Engineer: The target is a bacterial muconolactone isomerase domain-containing protein.

Target sequence: MLVMGIFKLRKPAGMSDKEFYTVWQKESEAAMEAVRQGAIKAVWKAAGNPWVIAVIDVGSGDDIDHALQGLPIWRMGYQQMVESIEWIPLRPYENWAEDLKRLAAEAA

Starting minibinder sequence: NEDEALMYSFVVVIFLVALRGIAAEGGSPENRARMRRLVRRALRVIRRLPPDERRKYLRKLERFRRRYLN

Co-folded model of the target and the binder:
């Protein structure tokens, strides 16, 4: 199952800009390598917001938590930099296109 | 170094997550081929890890291979 994660980051009180961006830099290096290796479908930085958007393939909700536990941010103990995560389950558009053929025929 | 270990261990974790995602779609020949490709990529990354982590992830990957790809 494909899921999109929208990671909304926030600098915690008492954290310097240098520490905040240094930890994020390490996270970004891991994310880029995961994309290069083909482990992650895609990753983007939201323009104008401190958000990272990633698309990953998971077998269950357990895998979402396992993926989070593997993040540099989690392993370094900087989870408080992540204010919230929105998870959106995705379908291949081709599968929806097949449903639409049936739905359009049935509507007639 | 420690930064590289963090990076590559994350990559391996996400490969394992993706493999379970494909396995959940079913054991078609196409999906088995996809899983075999990801296993090969994961093995190359695992070699970049320190010995203790390398052994840990090799065991996880072998367990996956045995269950879904034997």

Analyst: All structures and binding effects discussed here are predicted, not measured.

Engineer: Is binding gained or reduced with G21Y in the binder?

Analyst: Reduced, by prediction. Gly21, in helix 1, lies close to target Met1, Asp57, Val58 and Gly59. Tyrosine rests against the last three and hydrogen-bonds to the Met1 backbone, but binder Phe10 and Val17 lose hydrophobic contacts. The ring may displace the helix.

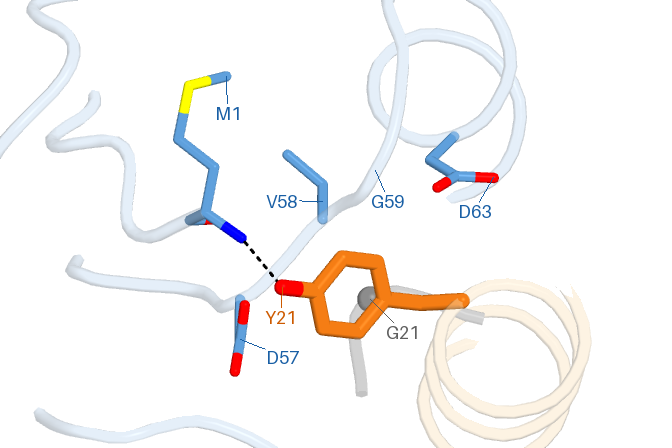
G21Y, with the old residue gray, the new one orange, and target Met1, Asp57, Val58, Gly59 and Asp63 blue. Dashes in these pictures mark polar contacts in a single prediction; the description keeps to bonds found in a majority of the models.

Engineer: Should the F15L variant be considered a downgrade from the parent sequence?

Analyst: No, a predicted upgrade, and it becomes the parent sequence. In helix 1, Phe15 covers target Gln37, Gly38 and Ala39, while leucine keeps only Ala39. Binder Ile14 trades target Ala67 for Ile56, and binder Arg41 settles against target Gln37, so the smaller side chain may let its neighbors fit better.

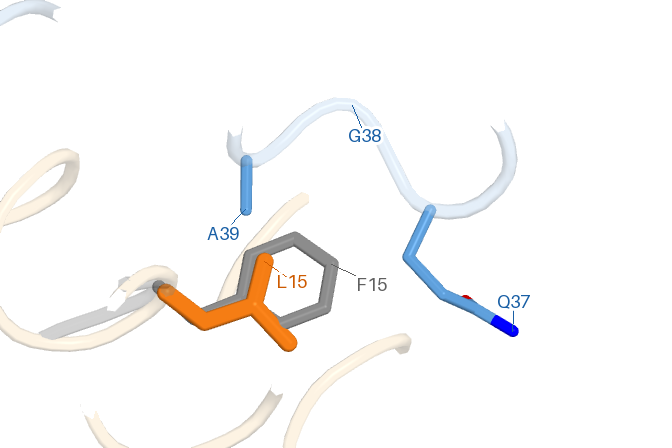
F15L beside target Gln37, Gly38 and Ala39.

Engineer: Where does A18F stand relative to the parent sequence?

Analyst: About level in predicted binding, so it is not kept. Binder Ala18 grazes target Ala39 and Asp57. Phenylalanine presses against both and target Lys41, with no evident benefit.

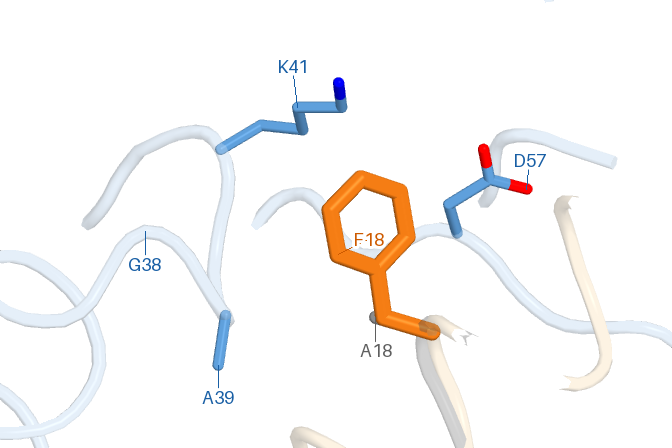
A18F beside target Gly38, Ala39, Lys41 and Asp57.

Engineer: Is binding gained or reduced with L15F, P29E and V45A together?

Analyst: Predicted binding is reduced. The restored Phe15 regains target Gln37, while shortening Val45 in helix 2 removes its contact with that glutamine. Binder position 29 makes no lasting contact either way. The reversal at 15 plausibly contributes, but the others may too.

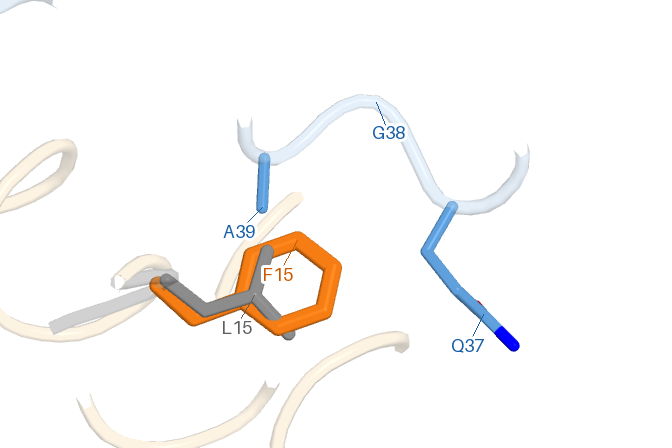
L15F beside target Gln37, Gly38 and Ala39.

Engineer: Is L38I a downgrade?

Analyst: Yes, a predicted downgrade. Leu38, in helix 2, brushes target Gln37 and Gly38, and isoleucine loses that touch. Branching next to the backbone may suit this helical site poorly.

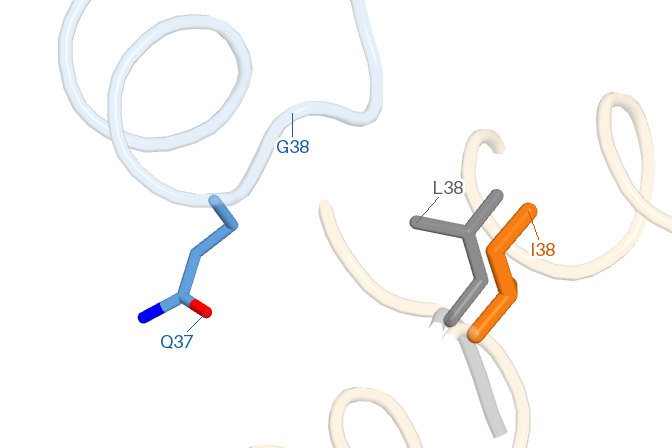
L38I near target Gln37 and Gly38.

Engineer: Where does the variant with L6E, R20Q and R41S stand?

Analyst: Far behind in predicted binding. Binder Leu6 lies against target Arg75 and Met76, whereas glutamate offers only a salt bridge to Arg75. R20Q removes a salt bridge to target Asp63. Ser41 keeps arginine's hydrogen bond to the target Gln37 backbone and adds one to the side chain, so the first two mutations seem likelier causes.

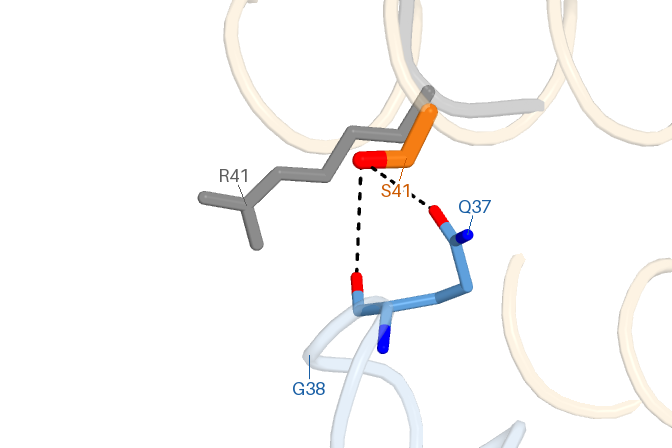
R41S beside target Gln37 and Gly38.

Engineer: Is binding gained or reduced with E53D?

Analyst: Neither; it is predicted to be about unchanged, and Glu53 stays. The shorter aspartate loses the salt bridge from helix 3 to target Arg75, and binder Ser9 loses its hydrogen bond to that arginine. Both links appear dispensable.

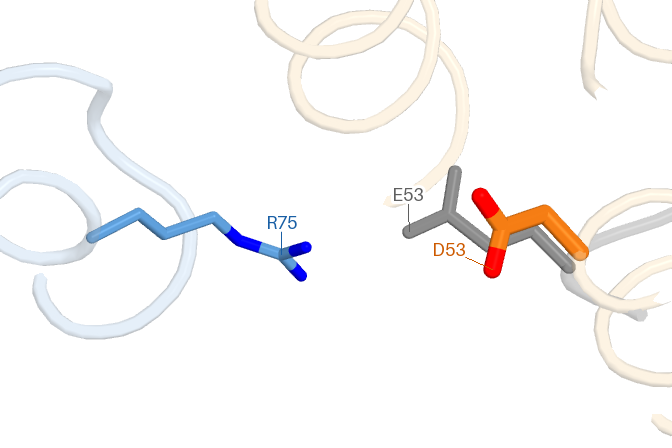
E53D near target Arg75.

Engineer: Should L6E alone count as a downgrade?

Analyst: Yes, a computed downgrade, though milder than the triple mutation containing it. Glutamate only skims target Arg75 and Met76, where leucine sits snugly. Methionine and the arginine's hydrocarbon stem probably favor a nonpolar partner, despite the nearby positive charge.

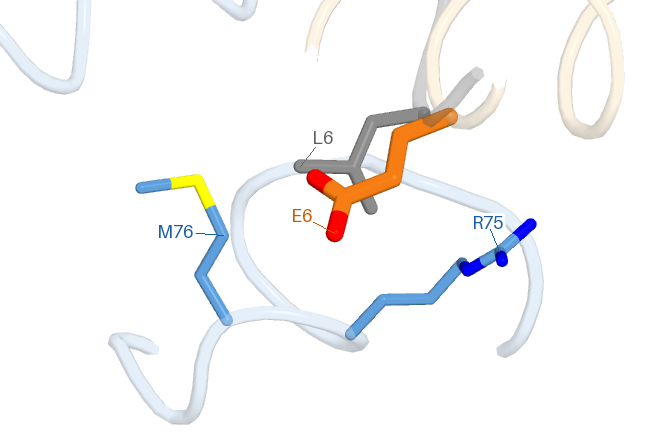
L6E beside target Arg75 and Met76.

Engineer: Where does R41L stand against the parent sequence?

Analyst: Far behind, by prediction. Like arginine, leucine leans on target Gln37, but its side chain cannot hydrogen-bond to that residue's backbone. This suggests that the polar link matters more than simple contact.

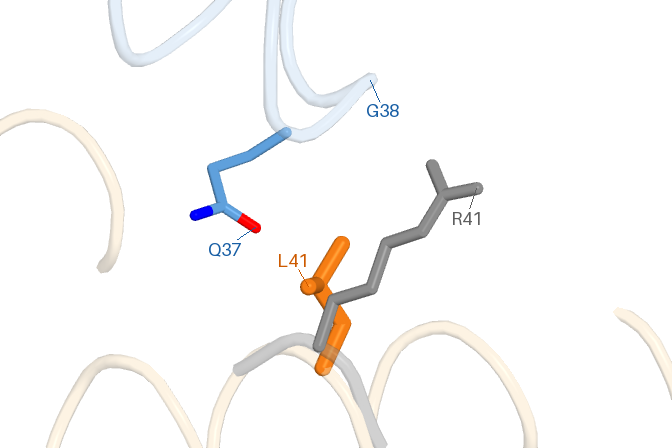
R41L beside target Gln37 and Gly38.

Engineer: Is binding gained or reduced with G21W, I22N and E53Q?

Analyst: Greatly reduced, in the prediction. Tryptophan covers target Met1 and Asp57 through Gly59, which glycine only grazes, and hydrogen-bonds to Asp57. I22N loses a faint contact with that aspartate, and E53Q loses the salt bridge to target Arg75. Bulk at 21 is again suspect, though not isolated here.

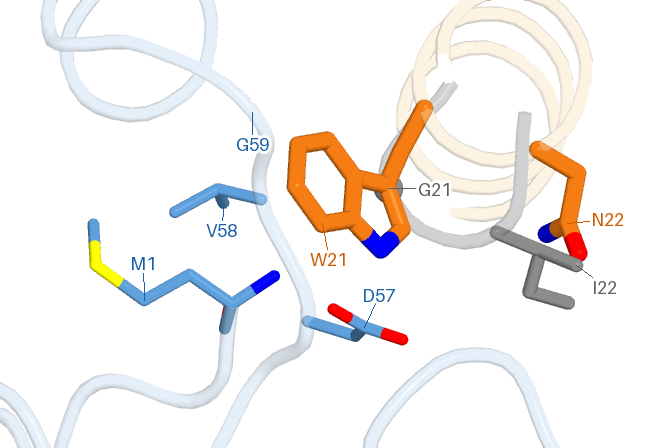
G21W and I22N near target Met1, Asp57, Val58 and Gly59.

Engineer: Is R41N a downgrade?

Analyst: No, a predicted upgrade, and it joins F15L in the parent sequence. Asparagine keeps the hydrogen bond to the target Gln37 backbone without arginine's broader contact. Binder Leu15 and Leu38 now settle against target Gln37 and Gly38, respectively. A compact donor may let them approach this edge of the site.

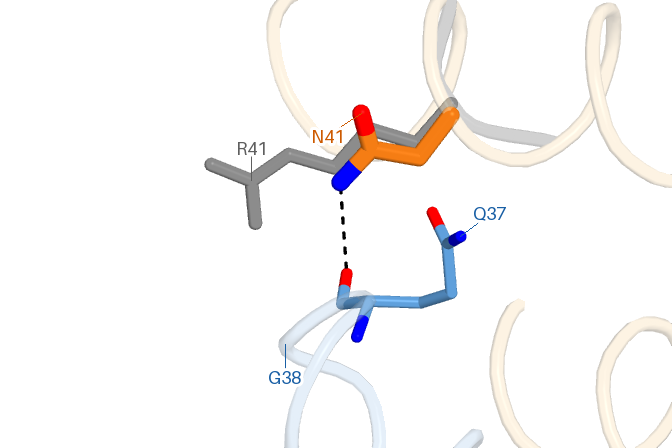
R41N beside target Gln37 and Gly38.

Engineer: Where does V13I stand relative to that parent sequence?

Analyst: About level, by prediction, so it is not adopted. Binder Val13 lightly touches target His66 and Ala67, while isoleucine meets target Gly70 without apparent advantage.

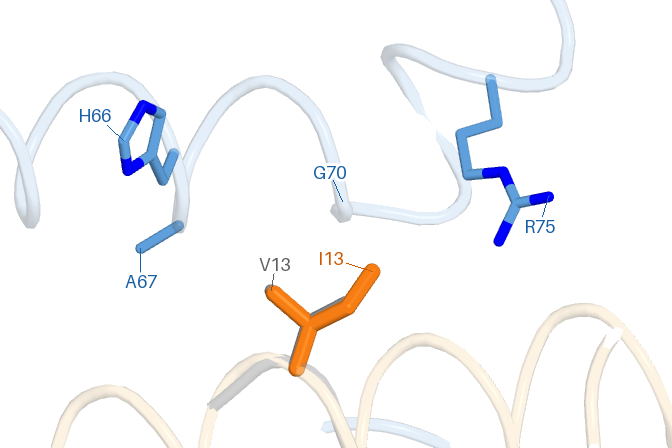
V13I near target His66, Ala67, Gly70 and Arg75.

Engineer: Is binding gained or reduced with F10G, V17T and E25G?

Analyst: Reduced, as modelled. Binder Phe10 nests among target Ala30, Ile40, Gly70, Leu71 and Pro72, and glycine leaves that hydrophobic patch largely uncovered. V17T keeps target Val58 but trades Asp63 for Ala67, while E25G removes a like charge near target Asp57. Losing the ring plausibly outweighs any electrostatic relief, though the effects are not separated.

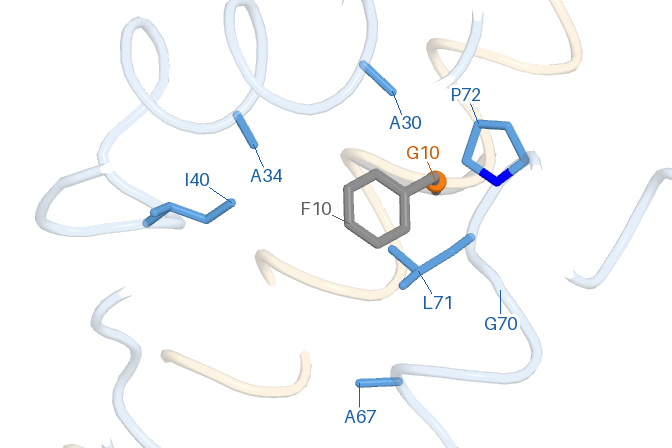
F10G among target Ala30, Ile40, Gly70, Leu71 and Pro72.

Engineer: Should the combination of L6N, L38E and N41S be considered a downgrade?

Analyst: Yes, a large predicted one. The binder's leucines give up firm contacts, Leu6 with target Arg75 and Met76 and Leu38 with target Gly38, leaving only glancing ones. Ser41 here lacks the hydrogen bond to the target Gln37 backbone. Any of these losses could contribute.

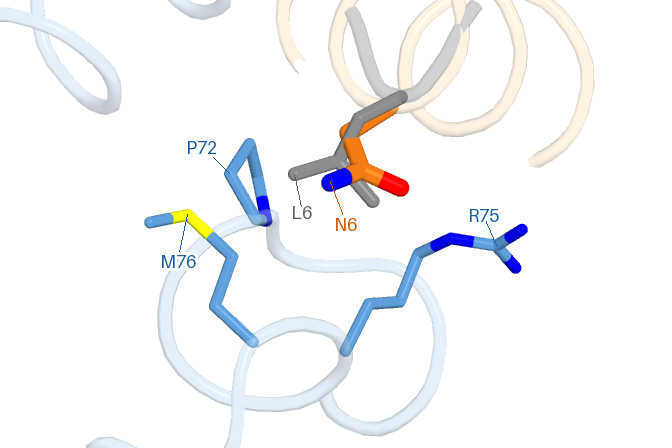
L6N near target Pro72, Arg75 and Met76.

Engineer: Where does V17L stand?

Analyst: Behind the parent sequence in predicted binding. Binder Val17 sits against target Val58 and Asp63. Leucine keeps Asp63 but exchanges Val58 for Ala67, and binder Ala18 loses target Ala39. The space may be too tight for a longer side chain.

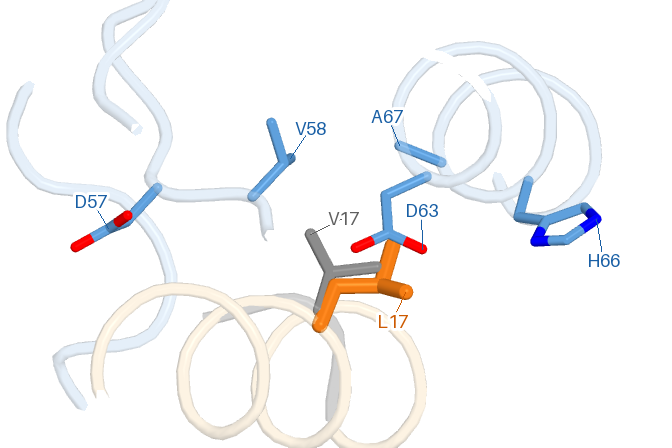
V17L near target Val58, Asp63 and Ala67.

Engineer: Is binding gained or reduced with L38V?

Analyst: Predicted binding falls sharply. Valine loses leucine's contact with target Gly38, while binder Leu15 and Ala18 lose target Gln37 and Ala39, respectively. As with isoleucine, early branching seems a poor substitute for leucine's shape.

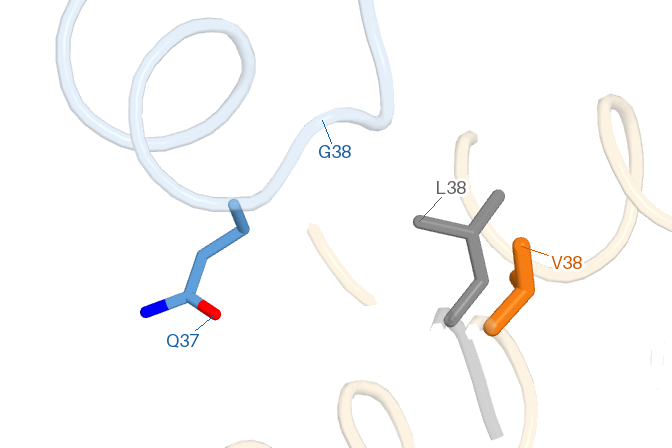
L38V near target Gln37 and Gly38.

Engineer: Does V17H count as a downgrade?

Analyst: Yes, a large one, by prediction. Histidine hydrogen-bonds to target Asp63 but, like leucine, shifts from target Val58 to Ala67. The new bond apparently cannot compensate for a bulkier, more polar residue.

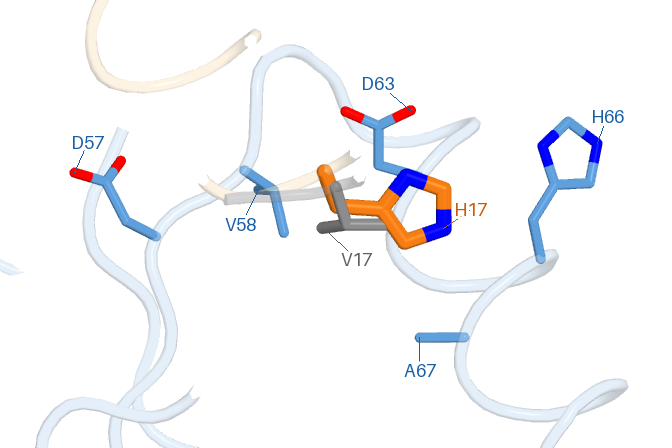
V17H near target Val58, Asp63 and Ala67.

Engineer: Where does the variant with M7R, V13I and I14M stand?

Analyst: Ahead in predicted binding, and all three mutations are kept. Binder Arg7 preserves methionine's contacts with target Glu29, Ala30 and Glu33 and adds a salt bridge to Glu29. I14M keeps target Ile56 and exchanges Ala39 for Ala67, while position 13 touches the target only lightly either way. Since V13I alone is neutral, the gain probably involves Arg7, Met14 or the combination.

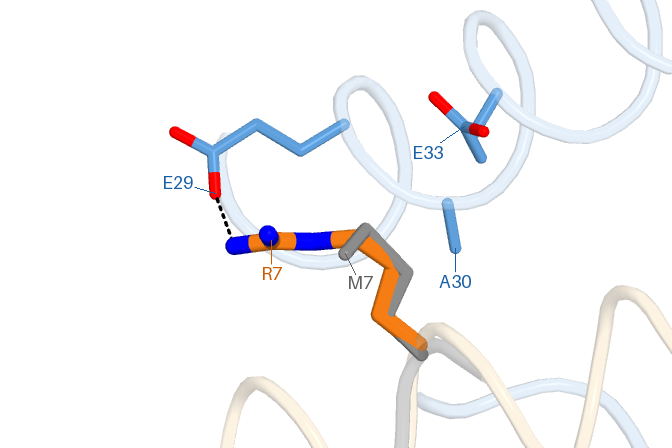
M7R beside target Glu29, Ala30 and Glu33.

Engineer: Which design is best overall?

Analyst: That variant, carrying M7R, V13I, I14M, F15L and R41N. It is predicted to bind far better than the start, with a confidently modelled interface.

Final sequence: NEDEALRYSFVVIMLLVALRGIAAEGGSPENRARMRRLVRNALRVIRRLPPDERRKYLRKLERFRRRYLN

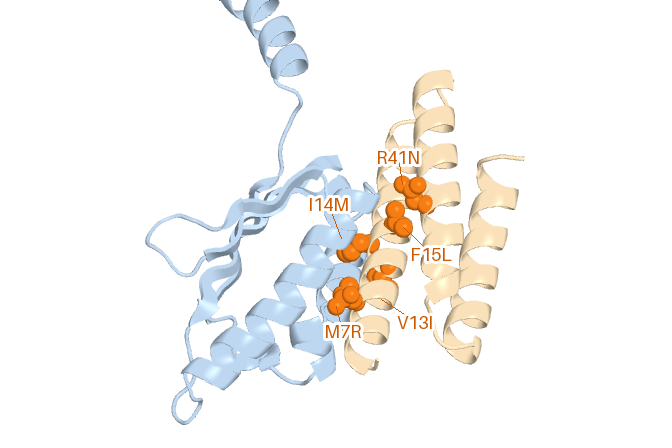
The final complex, with the target pale blue, the binder pale orange and the side chains that differ from the start as orange spheres.

Engineer: What does this target want from a binder?

Analyst: The predictions favor a hydrophobic face on helix 1: Leu6 against target Arg75 and Met76, Phe10 in the patch around target Ile40 and Leu71, Met14 by target Ile56, Leu15 by target Ala39, and a compact Val17 against target Val58. Binder Arg7 and Arg20 flank this face with salt bridges to target Glu29 and Asp63, although neither arginine, nor Phe10 or Met14, is assessed alone. On helix 2, the predictions favor leucine at 38 against target Gly38, and asparagine at 41 as a compact hydrogen-bond donor to the target Gln37 backbone.

They disfavor bulky rings at binder position 21, larger residues at 17, polar residues at 6, isoleucine or valine at 38, and leucine at 41. Extra contact at 13 or 18 alone brings no predicted gain, and the salt bridge from 53 appears optional.